Q: The target is UPF0303 protein D8676_05575 from Hyphomicrobiales.

Target sequence: MSVADDIAKIAEQEKRLAFSAFDEATAFTIGSALRERALAENLPVVIQVSVWDRLLFYAALPGSSSSNFDWVRRKINVVKMFQKSTYRMVLEQNSPDRAFKTGHGLPVTDYVLAGGGFPVMIKGVGAVGAFGVSGLPERQDHGIIVDALCDHLKIKRKTLALPDRAD

Starting minibinder: MATEEDVEAFKSYLDRYGGLFRNYALSEALYAIAIGRIQDPAELRRFVRRLRREVREYERENGVSLD

The predicted pose of the binder on its target:
Amino acid sequence: MSVADDIAKIAEQEKRLAFSAFDEATAFTIGSALRERALAENLPVVIQVSVWDRLLFYAALPGSSSSNFDWVRRKINVVKMFQKSTYRMVLEQNSPDRAFKTGHGLPVTDYVLAGGGFPVMIKGVGAVGAFGVSGLPERQDHGIIVDALCDHLKIKRKTLALPDRAD
Amino acid sequence: MATEEDVEAFKSYLDRYGGLFRNYALSEALYAIAIGRIQDPAELRRFVRRLRREVREYERENGVSLD
């Protein structure tokens, strides 16, 4: 029931959480806001912001691990390959096996289908980078990226946030 | 700078390539557009043809396929 609604909301997030320009300063500002929240809420995450030719921001929070580093990299690779947020892909696949098609040749060492990757969208162009978070349940990894983007772009969080899961 | 119409025409051109190469080429091209390295449709097509050759070489060397 709510899966279709969540997919539609995430598609709206991707359309509306778009930038006219995105540079190193923007990446630092948004990455730093994510880090400040993670510190304040004791979230054991890693945070990465990349464009397709460079990593622009990385932070590891207390309690995070090398597996979180590895997963955030793999989430960002999925965003680059598919130009959509990873949680949207999880919901669209709607399958417990979390497998990409065999014929795609996507090794599990470099890709993971899990929420917490979100495209850096440029208006009139498309996805040119990604935000990544790893260390929470995937809906929450996705959600804190969206919250930070809403704050940065001056959009009220409630207009774009996924609803709390009641069930 | 590439227009929205140019971007859509380019996506249609990419349909001649299948599989993950199409997706990969789209990401590379969109980024190149965003940073101003590529400004018109002929440059985009040349960029994709060069990228295809480089990816084919990588595929041969590593025994993988992005098709």

A: All structures and binding effects here are model predictions, so experiments might show otherwise.

Q: Which binds more strongly, the starting design or its Leu30Gly variant?

A: The variant is predicted to, and becomes the incumbent. Leu30, in the binder's second helix, lies against target Val125 and Gly126; glycine only grazes Val125 and Val128. Binder Asn23 trades a hydrogen bond to target Gln83 for contact with Phe82, and binder Asp67 gains a backbone hydrogen bond to His104. Removing bulk may let the helix settle differently.

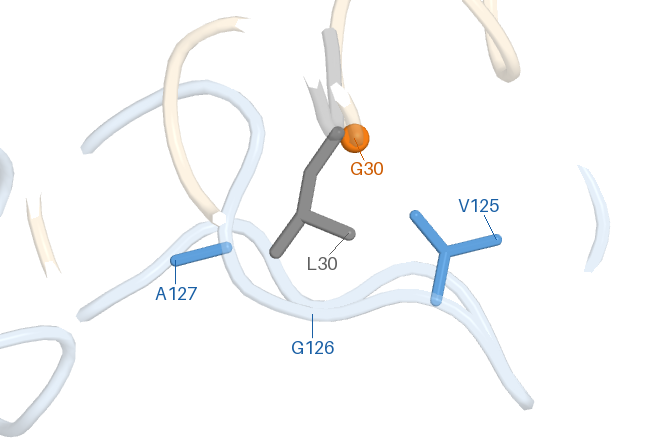
Leu30Gly beside target Val125, Gly126 and Ala127, with the old side chain gray, the new orange and target residues blue. These views use one predicted model apiece and draw its polar contacts as dashes; only those that persist from model to model count as bonds in the text.

Q: True or false: Ser27Val outperforms the incumbent.

A: False: predicted binding is far weaker. Ser27, in the same helix, nestles against target Trp52 and Lys80, hydrogen-bonding to Gln83 and the Lys80 backbone. Valine gives no reliable placement, perhaps because it adds bulk and lacks the hydroxyl.

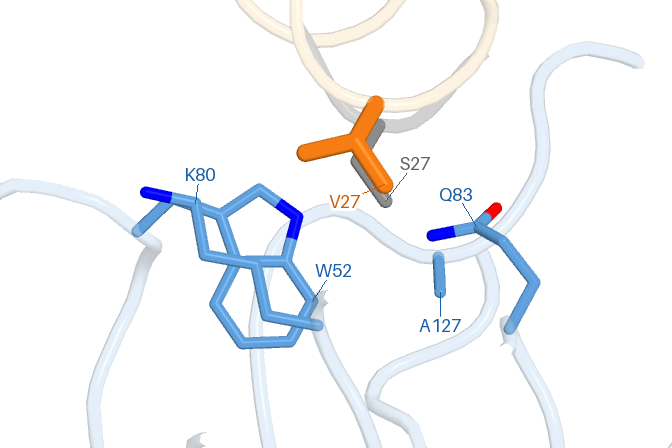
Ser27Val near target Trp52, Lys80 and Gln83.

Q: Does Tyr31Val+Leu66Gln weaken binding?

A: Yes, greatly, in the prediction, and the complex becomes uncertain. The binder's helical Tyr31 covers target Val51, Trp52, Asp53 and Val128 and hydrogen-bonds to Asp53, while Leu66, in its tail, brushes Met81 and His104. Losing the ring is a plausible cause, but this step cannot separate the substitutions.

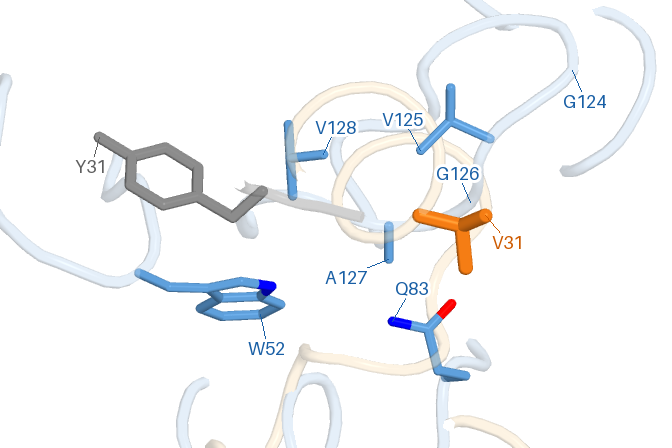
Tyr31Val, laid onto the earlier design's pose, near target Trp52, Val125 and Val128.

Q: Say we introduce Tyr31Arg. Gain, loss or no real change?

A: A large predicted loss, with no dependable binding position. Arginine could in principle pair with target Asp53, but a flexible, charged side chain probably suits the greasy Val51 and Trp52 patch poorly.

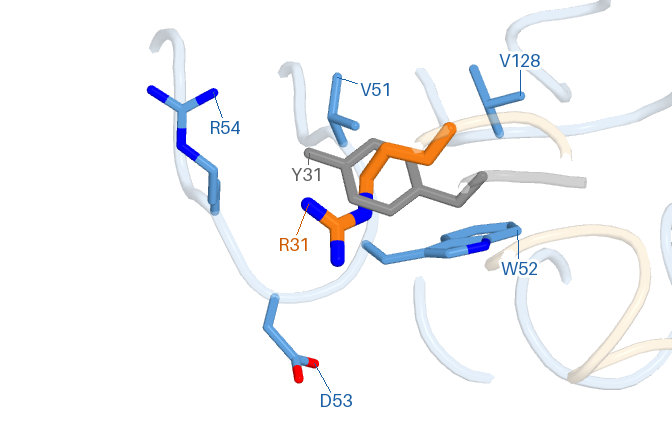
Tyr31Arg near target Val51, Trp52 and Asp53.

Q: Is Ser27Trp a gain or a loss?

A: A large computed loss, again without a trustworthy placement. Like valine, tryptophan is bigger than serine and lacks its hydroxyl, suggesting that the spot by target Lys80 and Gln83 needs something small and polar.

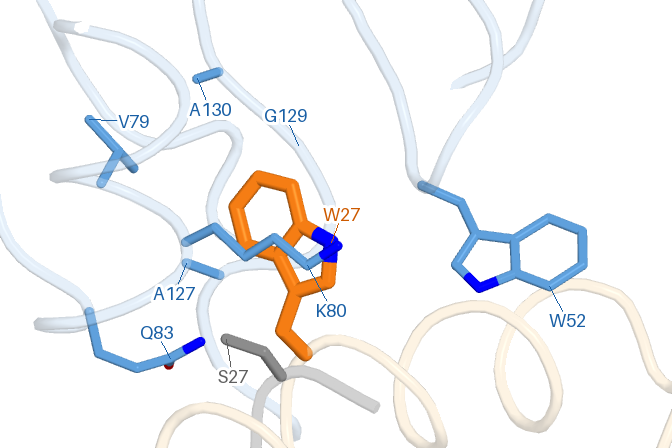
Ser27Trp near target Trp52, Lys80 and Gln83.

Q: How does Leu66Val rank against the incumbent?

A: The incumbent is predicted to bind more strongly, and the variant's position is uncertain. The binder's tail leucine only skims target Met81 and His104, so its contacts do not explain why shortening it matters.

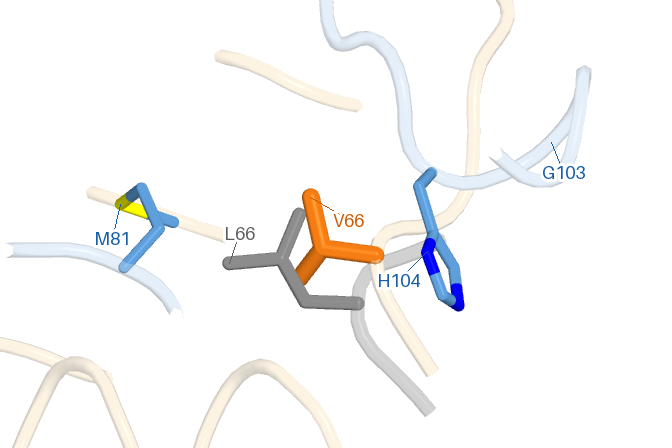
Leu66Val near target Met81, Gly103 and His104.

Q: True or false: Tyr24Leu beats the incumbent.

A: True, as modelled, and it is kept. Tyr24, in the second helix, rests on target Met81; leucine makes only light contact with Lys80 and Met81. Binder Asn23 gains a hydrogen bond to the Met81 backbone, and binder Val7 reaches Gly124. The smaller side chain may let other residues approach.

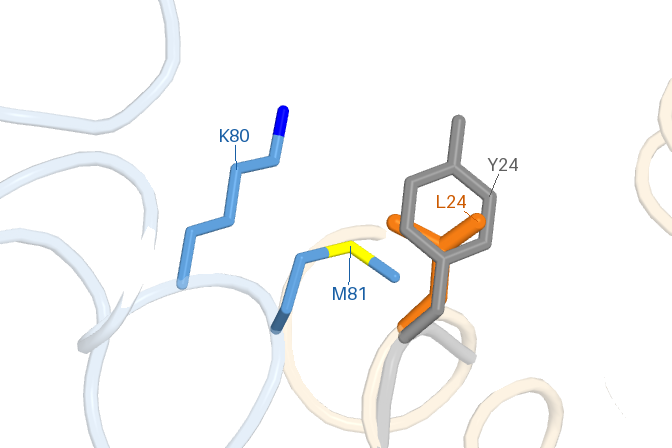
Tyr24Leu beside target Lys80 and Met81.

Q: Does Ile35Tyr make a weaker binder?

A: No, a stronger one by prediction, and it carries forward. Ile35, late in the second helix, has no lasting target contact. Tyrosine reaches Val128 and hydrogen-bonds to the backbone of Phe22 in a target loop. That apparently outweighs the contacts that binder Val7, Lys11 and Tyr31 lose with Gly124, Val125 and Val128, respectively.

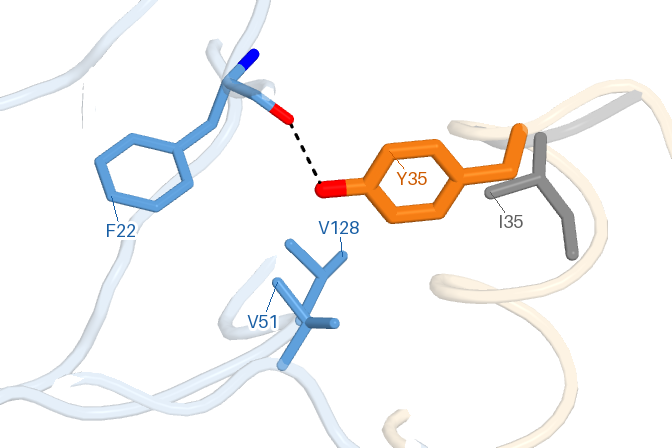
Ile35Tyr near target Phe22, Val51 and Val128.

Q: Suppose we make Tyr31Phe. What happens to binding?

A: A predicted gain, giving a new incumbent. Phenylalanine keeps the contacts with target Val51, Trp52 and Asp53 but drops the hydrogen bond to Asp53. The ring seems to be what counts; the hydroxyl may not repay the cost of shedding water.

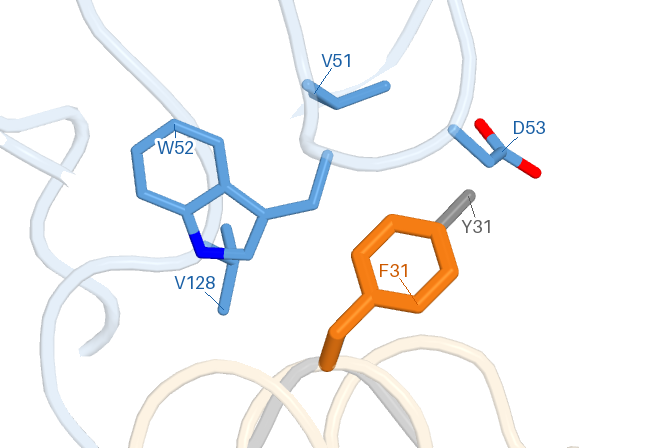
Tyr31Phe beside target Val51, Trp52 and Asp53.

Q: Is Tyr35Trp a gain or a loss?

A: A large predicted loss, leaving the binder without a convincing position. Tryptophan is wider and has no hydroxyl, so it probably cannot both fit against target Val128 and reproduce tyrosine's bond to the Phe22 backbone.

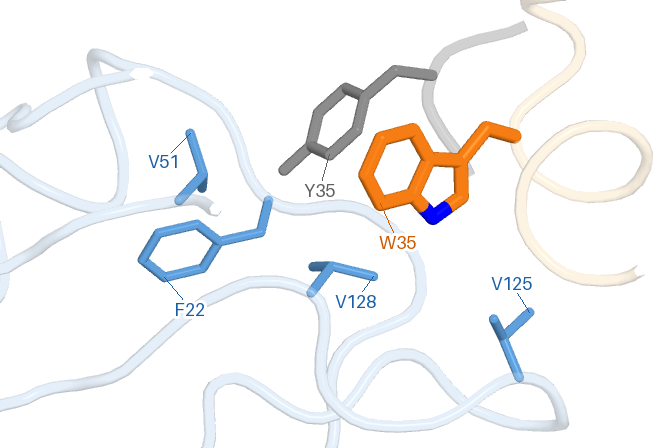
Tyr35Trp, laid onto the earlier design's pose, near target Phe22 and Val128.

Q: Which binds more strongly, Glu57Ala or the incumbent?

A: The incumbent, by a wide computed margin. Neither residue at this third-helix position holds a target contact, so the cause is unclear. The effect may be indirect: binder Lys11 loses its hydrogen bond to the target's Gly124 backbone, Asn23 loses contact with Gln83, and Ser27 stops leaning on Lys80.

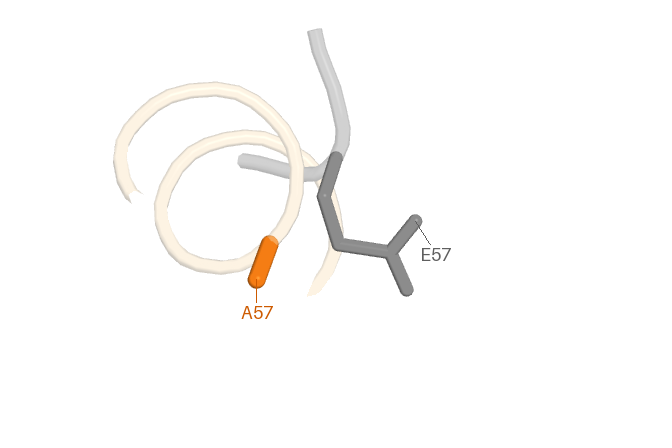
Glu57Ala, with no target residue close enough to be drawn.

Q: True or false: Asn23Tyr outperforms the incumbent.

A: False: it is predicted to fall far short, with no reliable placement. Asn23, in the second helix, hydrogen-bonds to the target's Met81 backbone and sits against Phe82 and Gln83. A large ring probably cannot fit where that compact amide does.

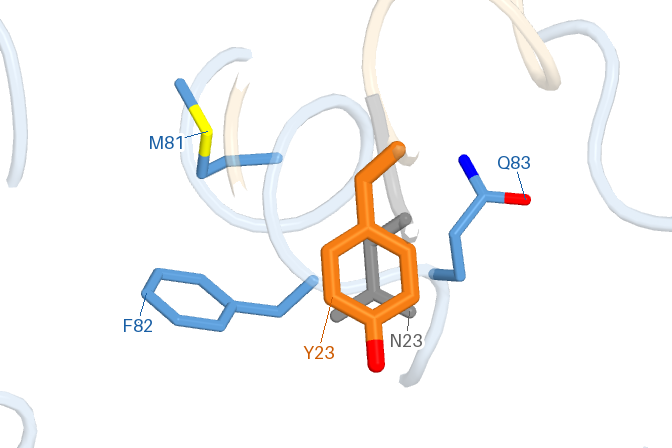
Asn23Tyr beside target Met81, Phe82 and Gln83.

Q: Does Ala2Leu+Val64Thr weaken binding?

A: No, predicted binding improves, and both substitutions stay. Position 2, at the binder's start, makes no steady target contact either way. In the tail, Val64 touches target Gly105, and the similarly shaped but more polar threonine also touches His104. Binder Leu20 loses contact with Leu106. Neither substitution can be credited alone.

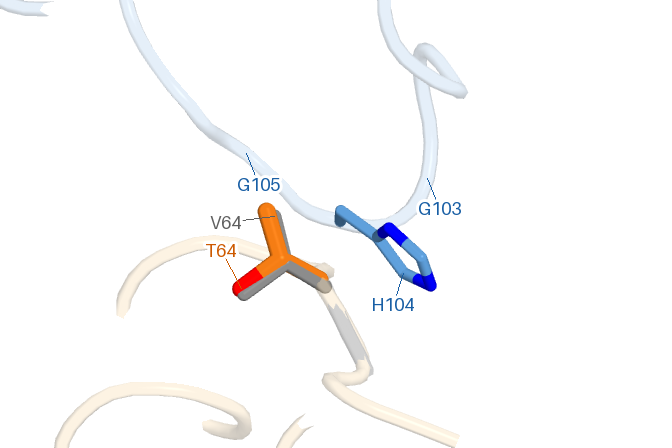
Val64Thr near target Gly103, His104 and Gly105.

Q: Say we introduce Phe31Ala. Gain, loss or no real change?

A: A predicted loss. The ring's contact with target Val51, Trp52 and Asp53 shrinks to a faint touch on Trp52 and Val128, supporting the idea that this patch favors aromatic cover.

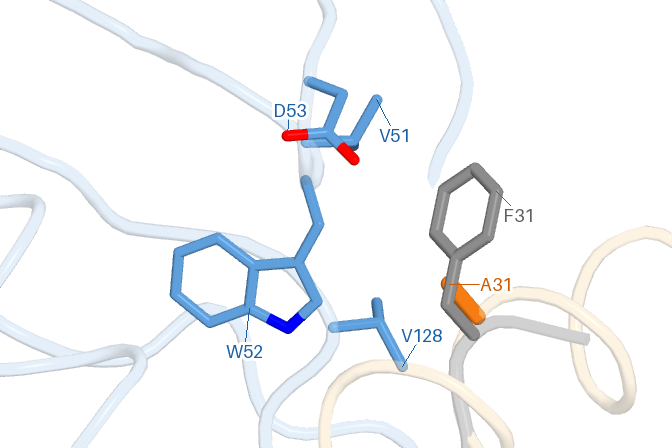
Phe31Ala near target Val51, Trp52, Asp53 and Val128.

Q: Is Thr64Asp a gain or a loss?

A: A loss, as modelled. Aspartate keeps target Gly105 but leaves His104, and binder Asp67 loses its backbone hydrogen bond to His104. Binder Leu20 regains Leu106, while Asn23 swaps its Gln83 contact for a bond to the Met81 backbone. Another negative charge may unsettle the tail.

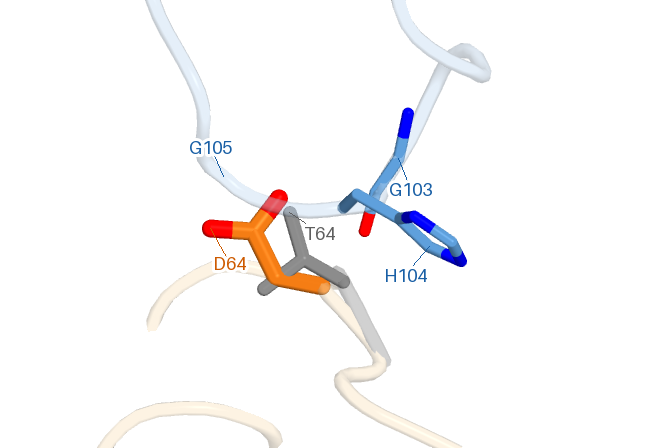
Thr64Asp near target Gly103, His104 and Gly105.

Q: How does Ala34Leu rank against the incumbent?

A: Far below it in predicted binding. Ala34, in the second helix, touches Ile122 on a target strand. Leucine keeps that contact and adds Val128, but binder Tyr35 loses Val128, so the extra bulk may displace a more useful neighbor.

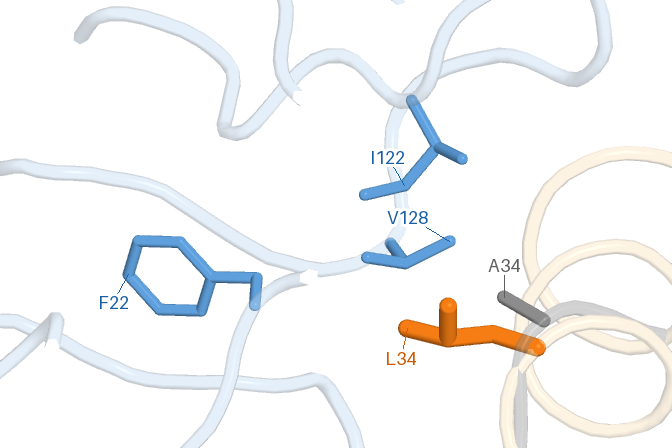
Ala34Leu near target Phe22, Ile122 and Val128.

Q: Which design is best overall?

A: The one carrying Ala2Leu+Tyr24Leu+Leu30Gly+Tyr31Phe+Ile35Tyr+Val64Thr. It is predicted to bind far more strongly than the start, with a confidently modelled interface.

Final sequence: MLTEEDVEAFKSYLDRYGGLFRNLALSEAGFAIAYGRIQDPAELRRFVRRLRREVREYERENGTSLD

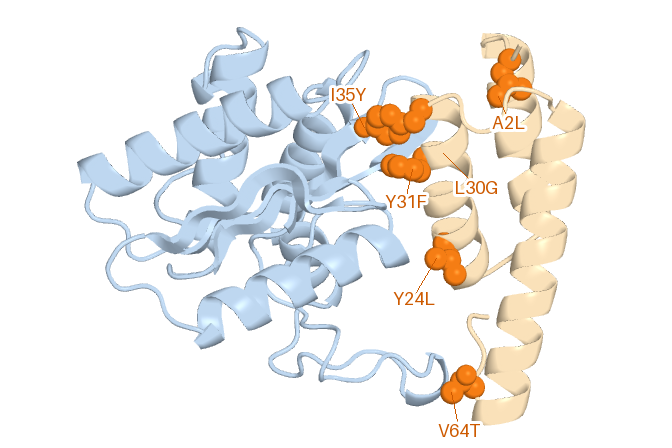
The final complex, with the target pale blue, the binder pale orange and side chains that differ from the start as orange spheres.

Q: What does this target want from a binder?

A: The predictions favor an interface carried by the binder's second helix. They prefer compact polar residues at 23 and 27, facing the target's Lys80 to Gln83 stretch, phenylalanine at 31 over Val51 and Trp52, and tyrosine at 35 reaching the Phe22 backbone. Less bulk suits 24, 30 and 34, where leucine, glycine and alanine fare best.

Binder Leu20 against Met81, Phe82 and His104, and the salt bridges from binder Glu28 to Lys80 and Arg37 to Asp53, persist, though no step tests them. In the tail, uncharged Thr64 lies by target His104 and Gly105.

The predictions disfavor larger side chains at 23, 27 and 34, losing the ring at 31, tryptophan at 35 and aspartate at 64. They also favor keeping binder Glu57 and Leu66, despite their having little or no target contact.